# Point mutations in a minibinder against an AraC/XylS-type helix-turn-helix protein

## Target and site

The target is an HTH AraC/XylS-type domain-containing protein from Eubacteriales, and the sequence used may represent just one of its domains.

Target sequence: MDELEEAISAMCEVAEKNYVSQWHLSKLLNRHTGQSFSDILNHCRIEHAKKLLEDPSLRIGDISDAVGFLDLAHFSRVFKKQEGMSANEWRNQKLGS

The starting design is an 85-residue minibinder with three helices.

Starting sequence: MDEEKREIFRVFIIRPIIMMRRIKKVYDRMKKKGRSRKSLEKFVDLEQEIFDEVIKRIPGSNPERFAAIFERYHAFFRALRERVR

Predicted structure:
Amino acid sequence: MDELEEAISAMCEVAEKNYVSQWHLSKLLNRHTGQSFSDILNHCRIEHAKKLLEDPSLRIGDISDAVGFLDLAHFSRVFKKQEGMSANEWRNQKLGS
Amino acid sequence: MDEEKREIFRVFIIRPIIMMRRIKKVYDRMKKKGRSRKSLEKFVDLEQEIFDEVIKRIPGSNPERFAAIFERYHAFFRALRERVR
């Protein structure tokens, strides 16, 4: 038996019984925390990406995959929004010119 | 249903399911690209670390209070690791 599918199914059953939309969840989280779940997640992902960027042998695209982004364009936008510069610029600054 | 219980369900059930599904999608893509077993193991380890950090940062998070739910999170990552092997 595939335990991965069982774990997902069990969680999905709980969700189906309560019919909660993703939009509704984001609004409630913002009201309570002042920060959306997605903002917390993206912050954590970018912080880990910065650690990986210290290893110059790792390609930016591979780092994006490793921290869980579905596509590099999204990673690039989130990284620049959080850090004020591209991942490549961050790496060059951190490792020295 | 009171507001606190509704918020707890959404944050600790619904959002984690969405994140887990996306982790699986990235894993499947990495595997399709021919990533090594070692790279896939590192991916799963990092995603579990990030997941735990996110859950910990959510106000009201408490592993003791939500032990059954946290065990289901661990079961997902355990199952994903078995796929790497």

The site is mostly helical. It includes nonpolar target residues such as Leu4, Ile8, Met11, Phe37 and Leu41, and a more polar region formed by Arg45, His48, Asp62 and Asp65. Structures and outcomes alike come from computation, with no laboratory measurement behind them.

Each candidate carries one binder mutation and is compared with the parent, the best design at that point.

## Ile55→Met

Ile55→Met, in binder helix 2, improves predicted binding. The isoleucine has no persistent contact with the target, whereas methionine grazes target Phe37. Elsewhere, binder Ile13 loses contact with target Val14. A longer, flexible side chain may reach the aromatic ring more easily than a β-branched one, although so light a touch is only a partial explanation. This candidate becomes the parent.

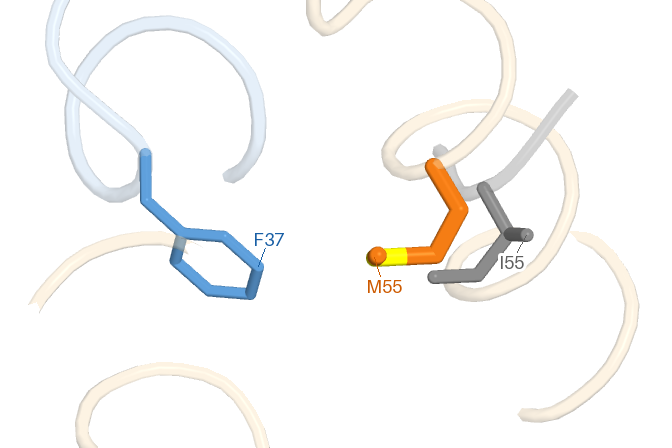
Ile55→Met beside target Phe37, with the old side chain in gray, the new one in orange and target residues in blue. These views use one predicted model apiece and draw its polar contacts as dashes; the description keeps to bonds found in a majority of the models.

## Arg15→Val

With Arg15→Val in helix 1, predicted binding is greatly reduced. Arginine lies against target Phe37. Valine keeps that contact and adds target Leu25, but the binder repositions, and its Pro16, Val54 and Ile58 all leave Phe37. New interactions, including a salt bridge from binder Glu7 to target Arg31, do not compensate. The long arginine side chain probably helps seat the binder around the ring. The mutation is dropped.

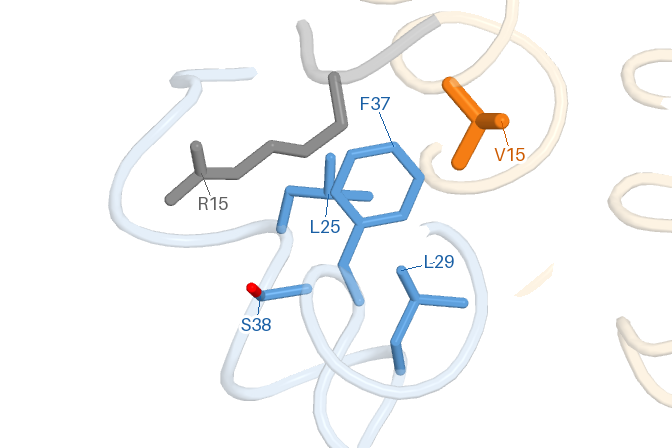
Arg15→Val with target Leu25, Leu29, Phe37 and Ser38.

## Ile69→Val

Ile69→Val, in helix 3, reduces predicted binding. Isoleucine just reaches target Val14, and valine, one carbon smaller, makes no lasting contact. The lost touch may matter, but it is faint, and the contacts do not fully explain the decline. Ile69 is retained.

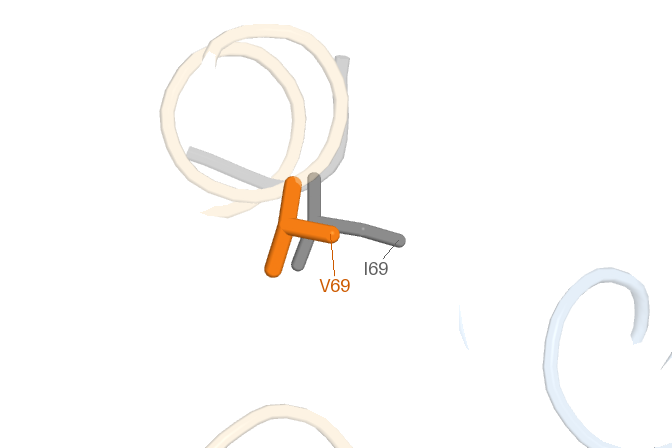
Ile69→Val, with the old binder superimposed on the new pose and no target residue near enough to draw.

## Glu49→Gly

A large reduction in predicted binding follows Glu49→Gly in helix 2. Glutamate rests against target His48, and glycine has no side chain to replace it. Contacts gained from binder Phe9 to target Leu25 and from binder Arg72 to target Ala10 do not offset the loss. Glycine also tends to destabilize helices, so the cost may reflect both an exposed histidine and a looser helix. The parent stands.

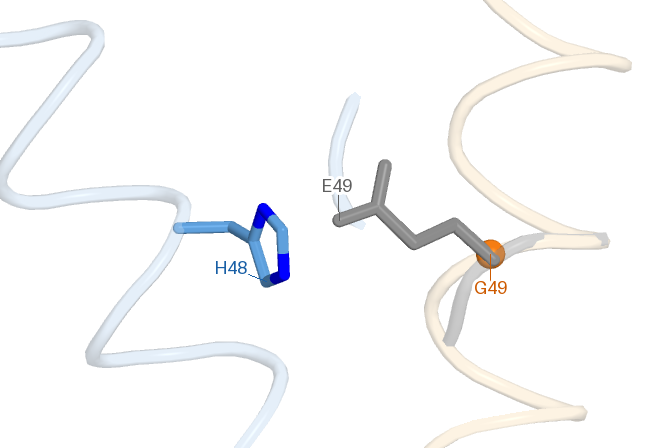
Glu49→Gly next to target His48.

## Glu53→Thr

Glu53→Thr, one turn further along helix 2, sharply reduces predicted binding. In the parent, glutamate both lies against target His48 and forms a hydrogen bond with it. The threonine candidate cannot be placed reliably on the target, so its contacts are unknown. Threonine is plausibly too short to preserve the bond, and its β-branch is less suited to a helix. Glu53 stays.

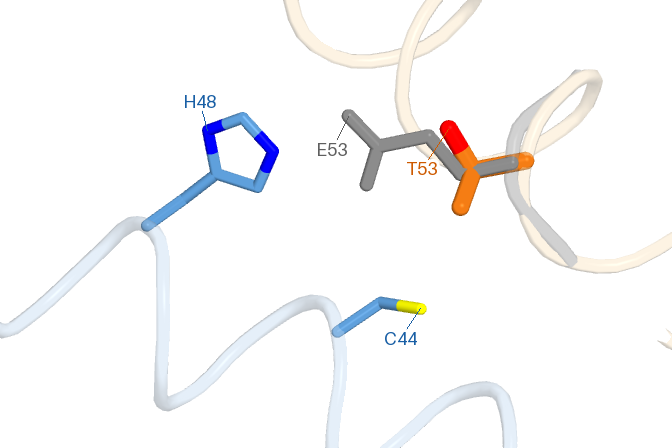
Glu53→Thr, with the variant overlaid on the parent's pose beside target Cys44 and His48.

## Arg57→Ser

Predicted binding is much reduced by Arg57→Ser, near the end of helix 2. Arginine covers target Ile40 and Cys44, while serine only brushes Ile40. Binder Ile50 and Glu53 pick up contact with Cys44, but binder Met19 leaves target Phe37 and the salt bridge from binder Glu47 to target Arg45 is lost. The arginine's long aliphatic stem likely supplies packing that serine cannot. This candidate is set aside.

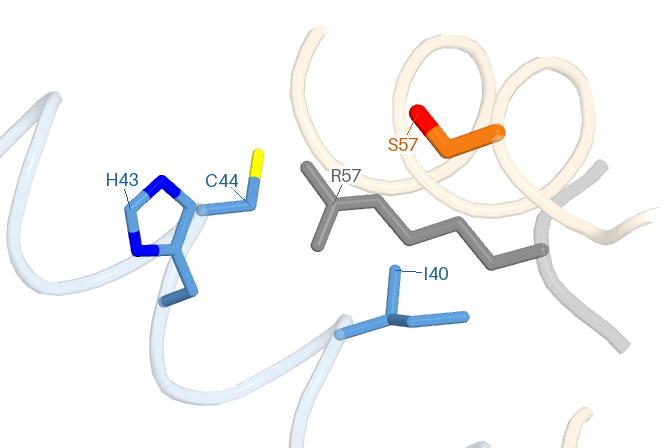
Arg57→Ser with target Ile40, His43 and Cys44.

## Met20→Phe

Met20→Phe, in helix 1, leaves predicted binding essentially unchanged. Both side chains contact target Met11. The binder settles differently, bringing its Phe12 against target Ser36 and Phe37 and its Arg22 against target Leu70. It also gives up the contact of its Met19 with Phe37 and the salt bridge of its Glu47 with target Arg45. Either nonpolar residue appears acceptable, and the parent keeps methionine.

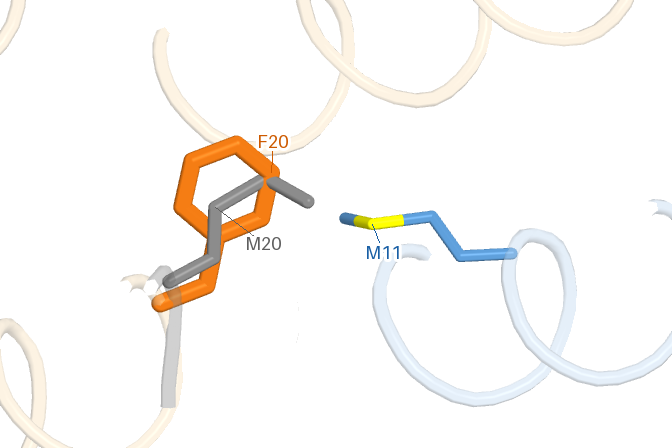
Met20→Phe against target Met11.

## Glu47→Gln

For Glu47→Gln in helix 2, predicted binding is improved. Glutamate forms a salt bridge with target Arg45 and a hydrogen bond to the backbone of target Gly68. Glutamine exchanges these for a hydrogen bond to the backbone of target Ala66, and binder Arg22 gains contact with target Leu70.

Glutamine has about the same reach as glutamate, but its amide can donate a hydrogen bond. That may suit the free backbone carbonyls at the end of this target helix better than a negative charge does. The candidate, carrying Met55 and Gln47, becomes the parent.

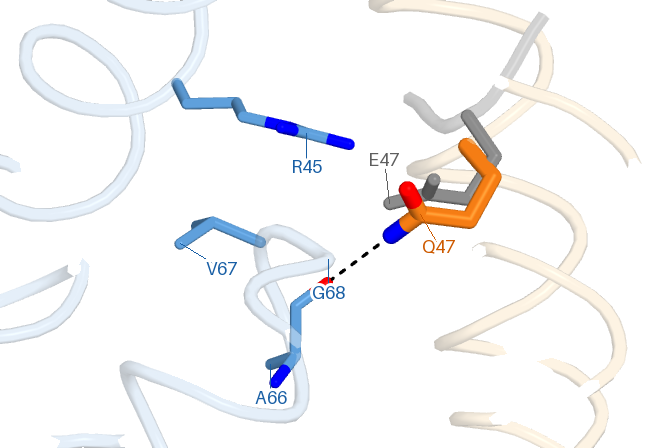
Glu47→Gln with target Arg45, Ala66, Val67 and Gly68.

## Lys42→Arg

Lys42→Arg, early in helix 2, has no appreciable effect on predicted binding. Neither residue engages the target consistently, and the positive charge is conserved, so little changes at the interface. The mutation is not adopted.

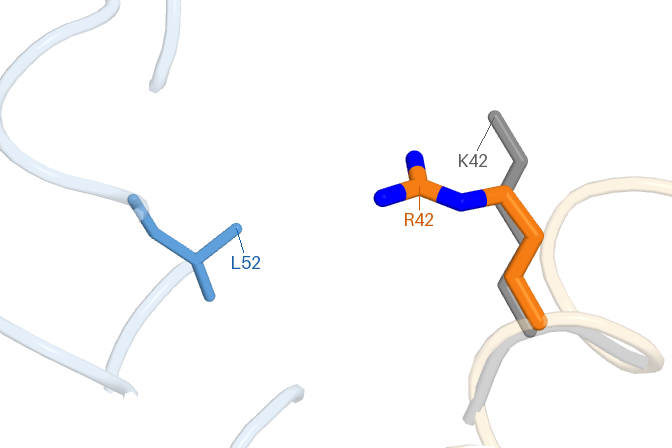
Lys42→Arg near target Leu52.

## Lys24→Leu

Predicted binding is about the same after Lys24→Leu in helix 1. Both residues lie against target Leu4, which suggests that the hydrocarbon part of lysine already does what leucine can. Binder Met1 and Phe9 gain contact with target Tyr19, while binder Arg22 and Arg29 stop packing against target Leu70. Lys24 remains.

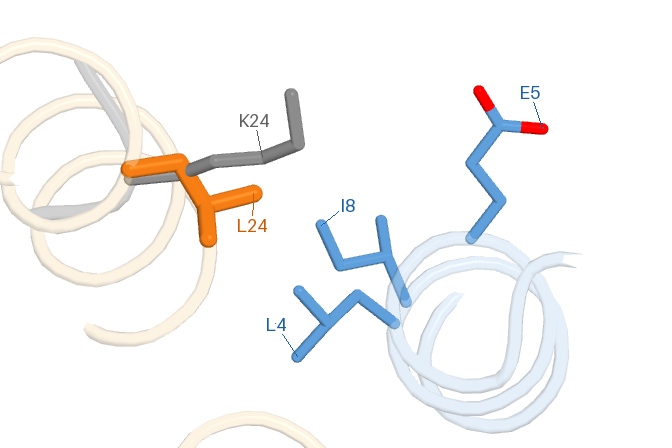
Lys24→Leu with target Leu4, Glu5 and Ile8.

## Met30→Leu

Met30→Leu, also in helix 1, leaves predicted binding effectively unchanged. Leucine takes over methionine's contact with target Asp65. Nearby, binder Leu46 gains target Ala66 and binder Val26 loses Asp65. The two similarly sized nonpolar residues seem interchangeable here, and the parent is kept.

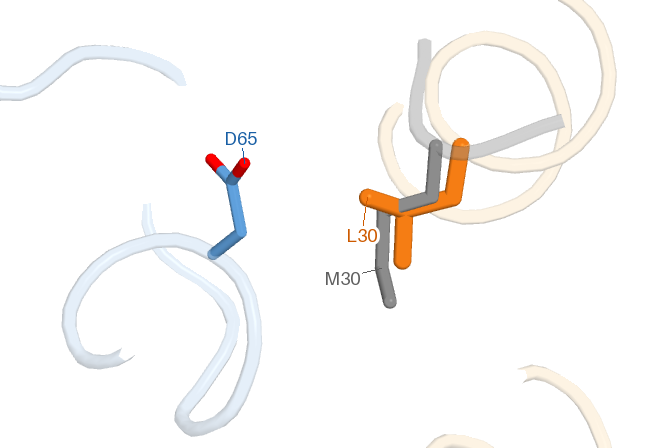
Met30→Leu beside target Asp65.

## Lys33→Pro

With Lys33→Pro, at the end of helix 1, predicted binding holds level. Lysine forms a salt bridge with target Asp65, and proline makes no regular target contact. The bridge may be dispensable because binder Arg29 also pairs with Asp65, and proline is probably less disruptive here than in the middle of a helix. The mutation is not carried forward.

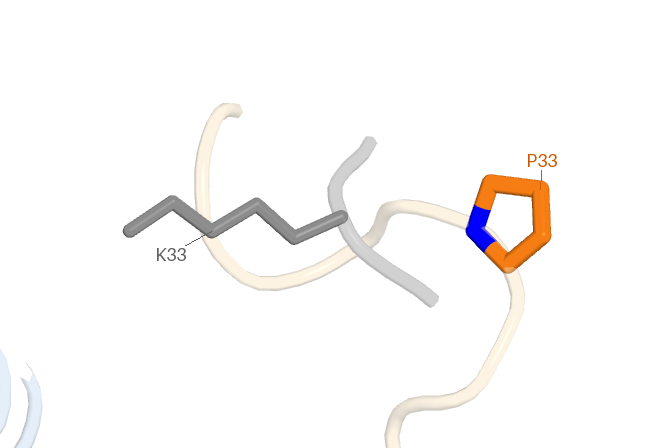
Lys33→Pro, with the old binder superimposed on the new pose and no target residue within drawing range.

## Arg22→Lys

Arg22→Lys, in helix 1, makes little difference to predicted binding. Arginine touches target Leu70, and lysine does not maintain the contact. Binder Lys25, Val26 and Arg29 also meet that leucine in the parent, which may make the contribution of Arg22 redundant. The parent is unaltered.

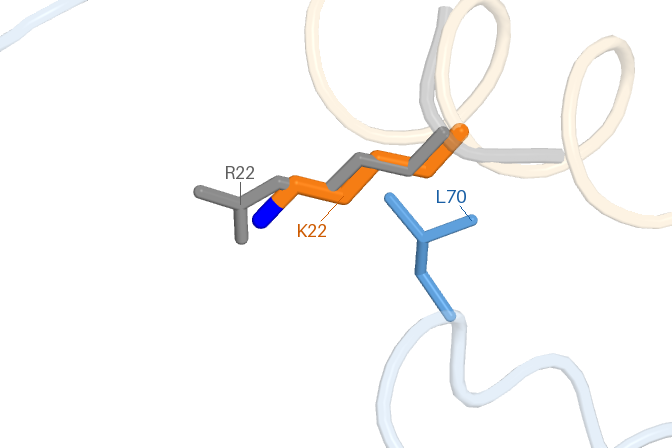
Arg22→Lys near target Leu70.

## Leu46→Val

Leu46→Val, in helix 2, reduces predicted binding substantially. Leucine spans target His48 and Val67, whereas the shorter valine reaches only Val67. Helix 1 loses interactions as well: binder Ile14 with target Leu25, binder Met20 with target Met11, and the hydrogen bond from binder Arg15 to target Ser38. Leucine's extra reach toward the histidine may therefore help position the whole binder. Leu46 is retained.

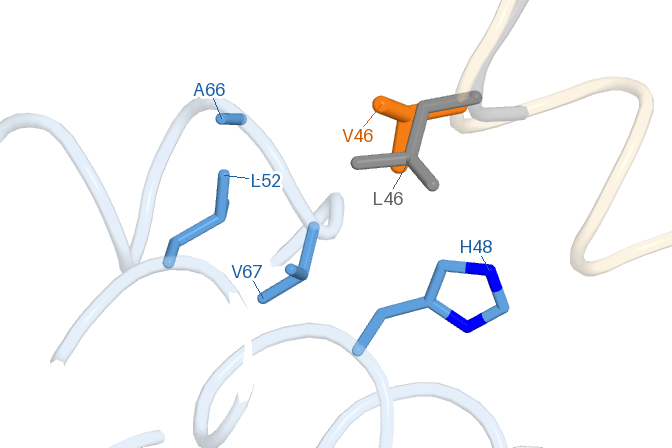
Leu46→Val with target His48, Leu52, Ala66 and Val67.

## Arg10→Asp

The charge reversal Arg10→Asp, in helix 1, leaves predicted binding largely unchanged. Arginine contacts target Leu28, while aspartate has no stable partner on the target. Binder Lys5 and Phe9 gain target Tyr19, binder Arg72 gains target Val14, and binder Arg22 leaves target Leu70. Either the Leu28 contact contributes little or these rearrangements offset its loss. The parent keeps Arg10.

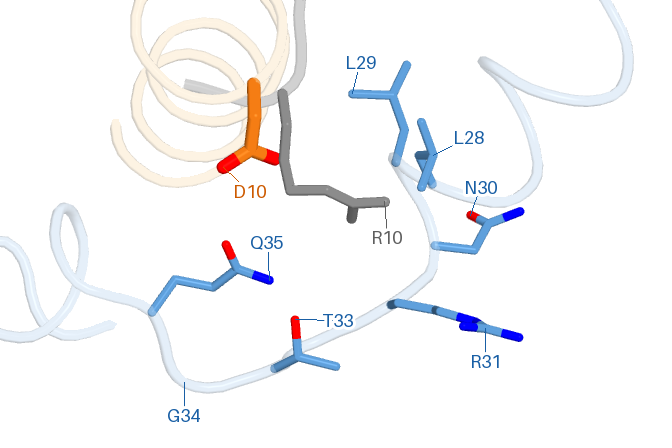
Arg10→Asp beside target Leu28 to Arg31 and Thr33 to Gln35.

## Ile14→Tyr

No clear change in predicted binding accompanies Ile14→Tyr in helix 1. Isoleucine sits against target Leu25, but the larger tyrosine forms no consistent contact. The Leu25 interaction appears expendable on its own, and the aromatic ring adds no evident benefit. The candidate does not replace the parent.

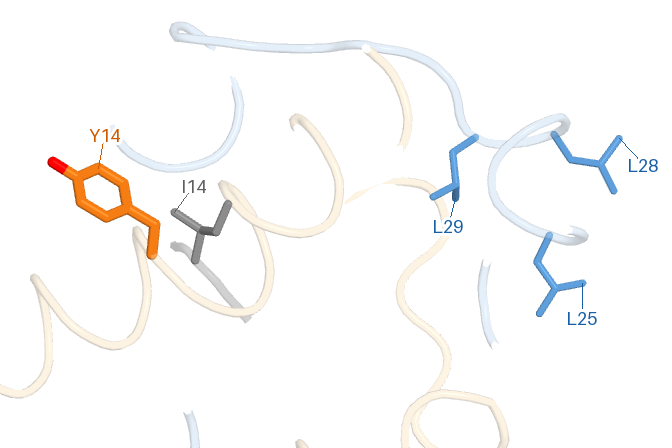
Ile14→Tyr with target Leu25, Leu28 and Leu29.

## Phe9→Leu

After Phe9→Leu in helix 1, predicted binding is much as before. Phenylalanine lies against target Ala15 and Asn18, and leucine meets target Val20 instead. Binder Arg29 also stops packing against target Leu70. This edge of the site seems to accept either an aromatic or an aliphatic side chain. Phe9 stays.

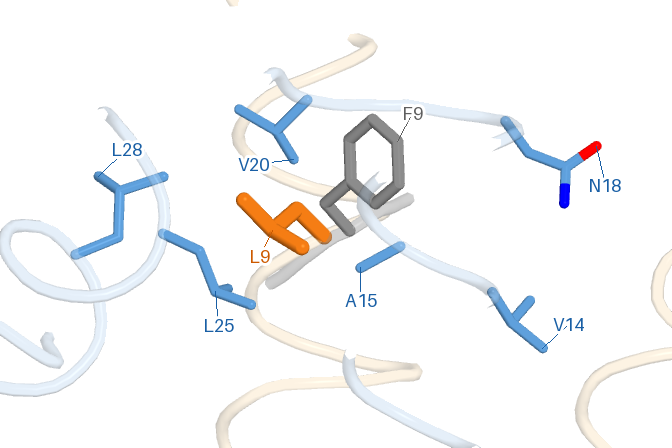
Phe9→Leu with target Val14, Ala15, Asn18, Val20, Leu25 and Leu28.

## Gln47→Ser

Gln47→Ser, in helix 2, greatly reduces predicted binding. The parent's glutamine forms a hydrogen bond to the backbone of target Ala66, while the serine candidate yields no dependable model of the complex. Both glutamate and glutamine reach the target backbone from this position, and serine is probably too short to do so. Lack of charge alone evidently does not suffice. Gln47 is retained.

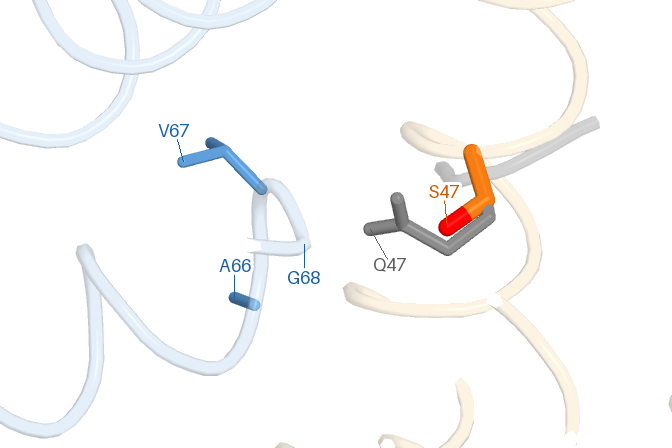
Gln47→Ser near target Ala66, Val67 and Gly68.

## Best design

The best design combines Ile55→Met and Glu47→Gln. Its predicted binding is greatly improved over the starting design, and its interface is modelled with confidence.

Final sequence: MDEEKREIFRVFIIRPIIMMRRIKKVYDRMKKKGRSRKSLEKFVDLQQEIFDEVMKRIPGSNPERFAAIFERYHAFFRALRERVR

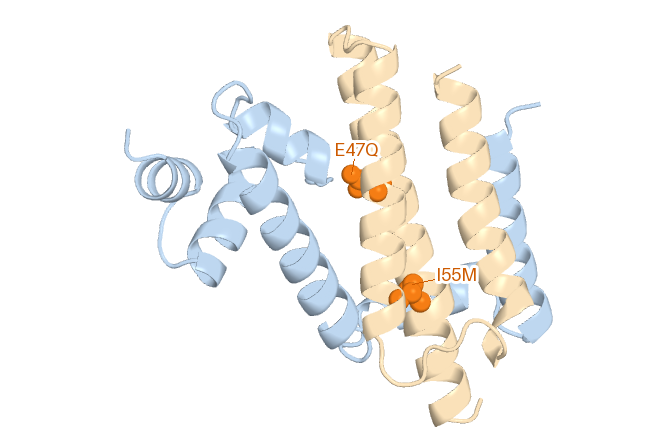
The final complex, with the target in pale blue, the binder in pale orange and the side chains from Ile55→Met and Glu47→Gln as orange spheres.

## What the target wants from a binder

The predictions favor long side chains along binder helix 2. Leu46, Glu49 and Glu53 surround target His48, with leucine supplying nonpolar packing and Glu53 a hydrogen bond, and Arg57 covers target Ile40 and Cys44. Position 47 does best with glutamine, a neutral residue long enough to bond to the target backbone at Ala66. Near target Phe37, the preferred binder residues are the long, flexible Arg15 and Met55. In helix 3, isoleucine is favored over valine at position 69.

The model also places binder Ile17, Met19, Val54, Tyr73 and Phe76 against the target's nonpolar surface, and pairs binder Arg29, Arg35 and Arg83 with target Asp65, Asp62 and Asp2, respectively. These positions are not mutated, so their importance is untested. Binder positions 9, 10, 14, 20, 22, 24, 30, 33 and 42 each tolerate the one substitution tried, without a predicted gain.

The main change to avoid is shortening the side chains at binder positions 15, 46, 47, 49, 53 and 57, where each small replacement tried greatly reduces predicted binding. Salt bridges are a weaker guide, since the one at position 33 can be removed without predicted cost and the one at position 47 is better exchanged for glutamine's backbone hydrogen bond.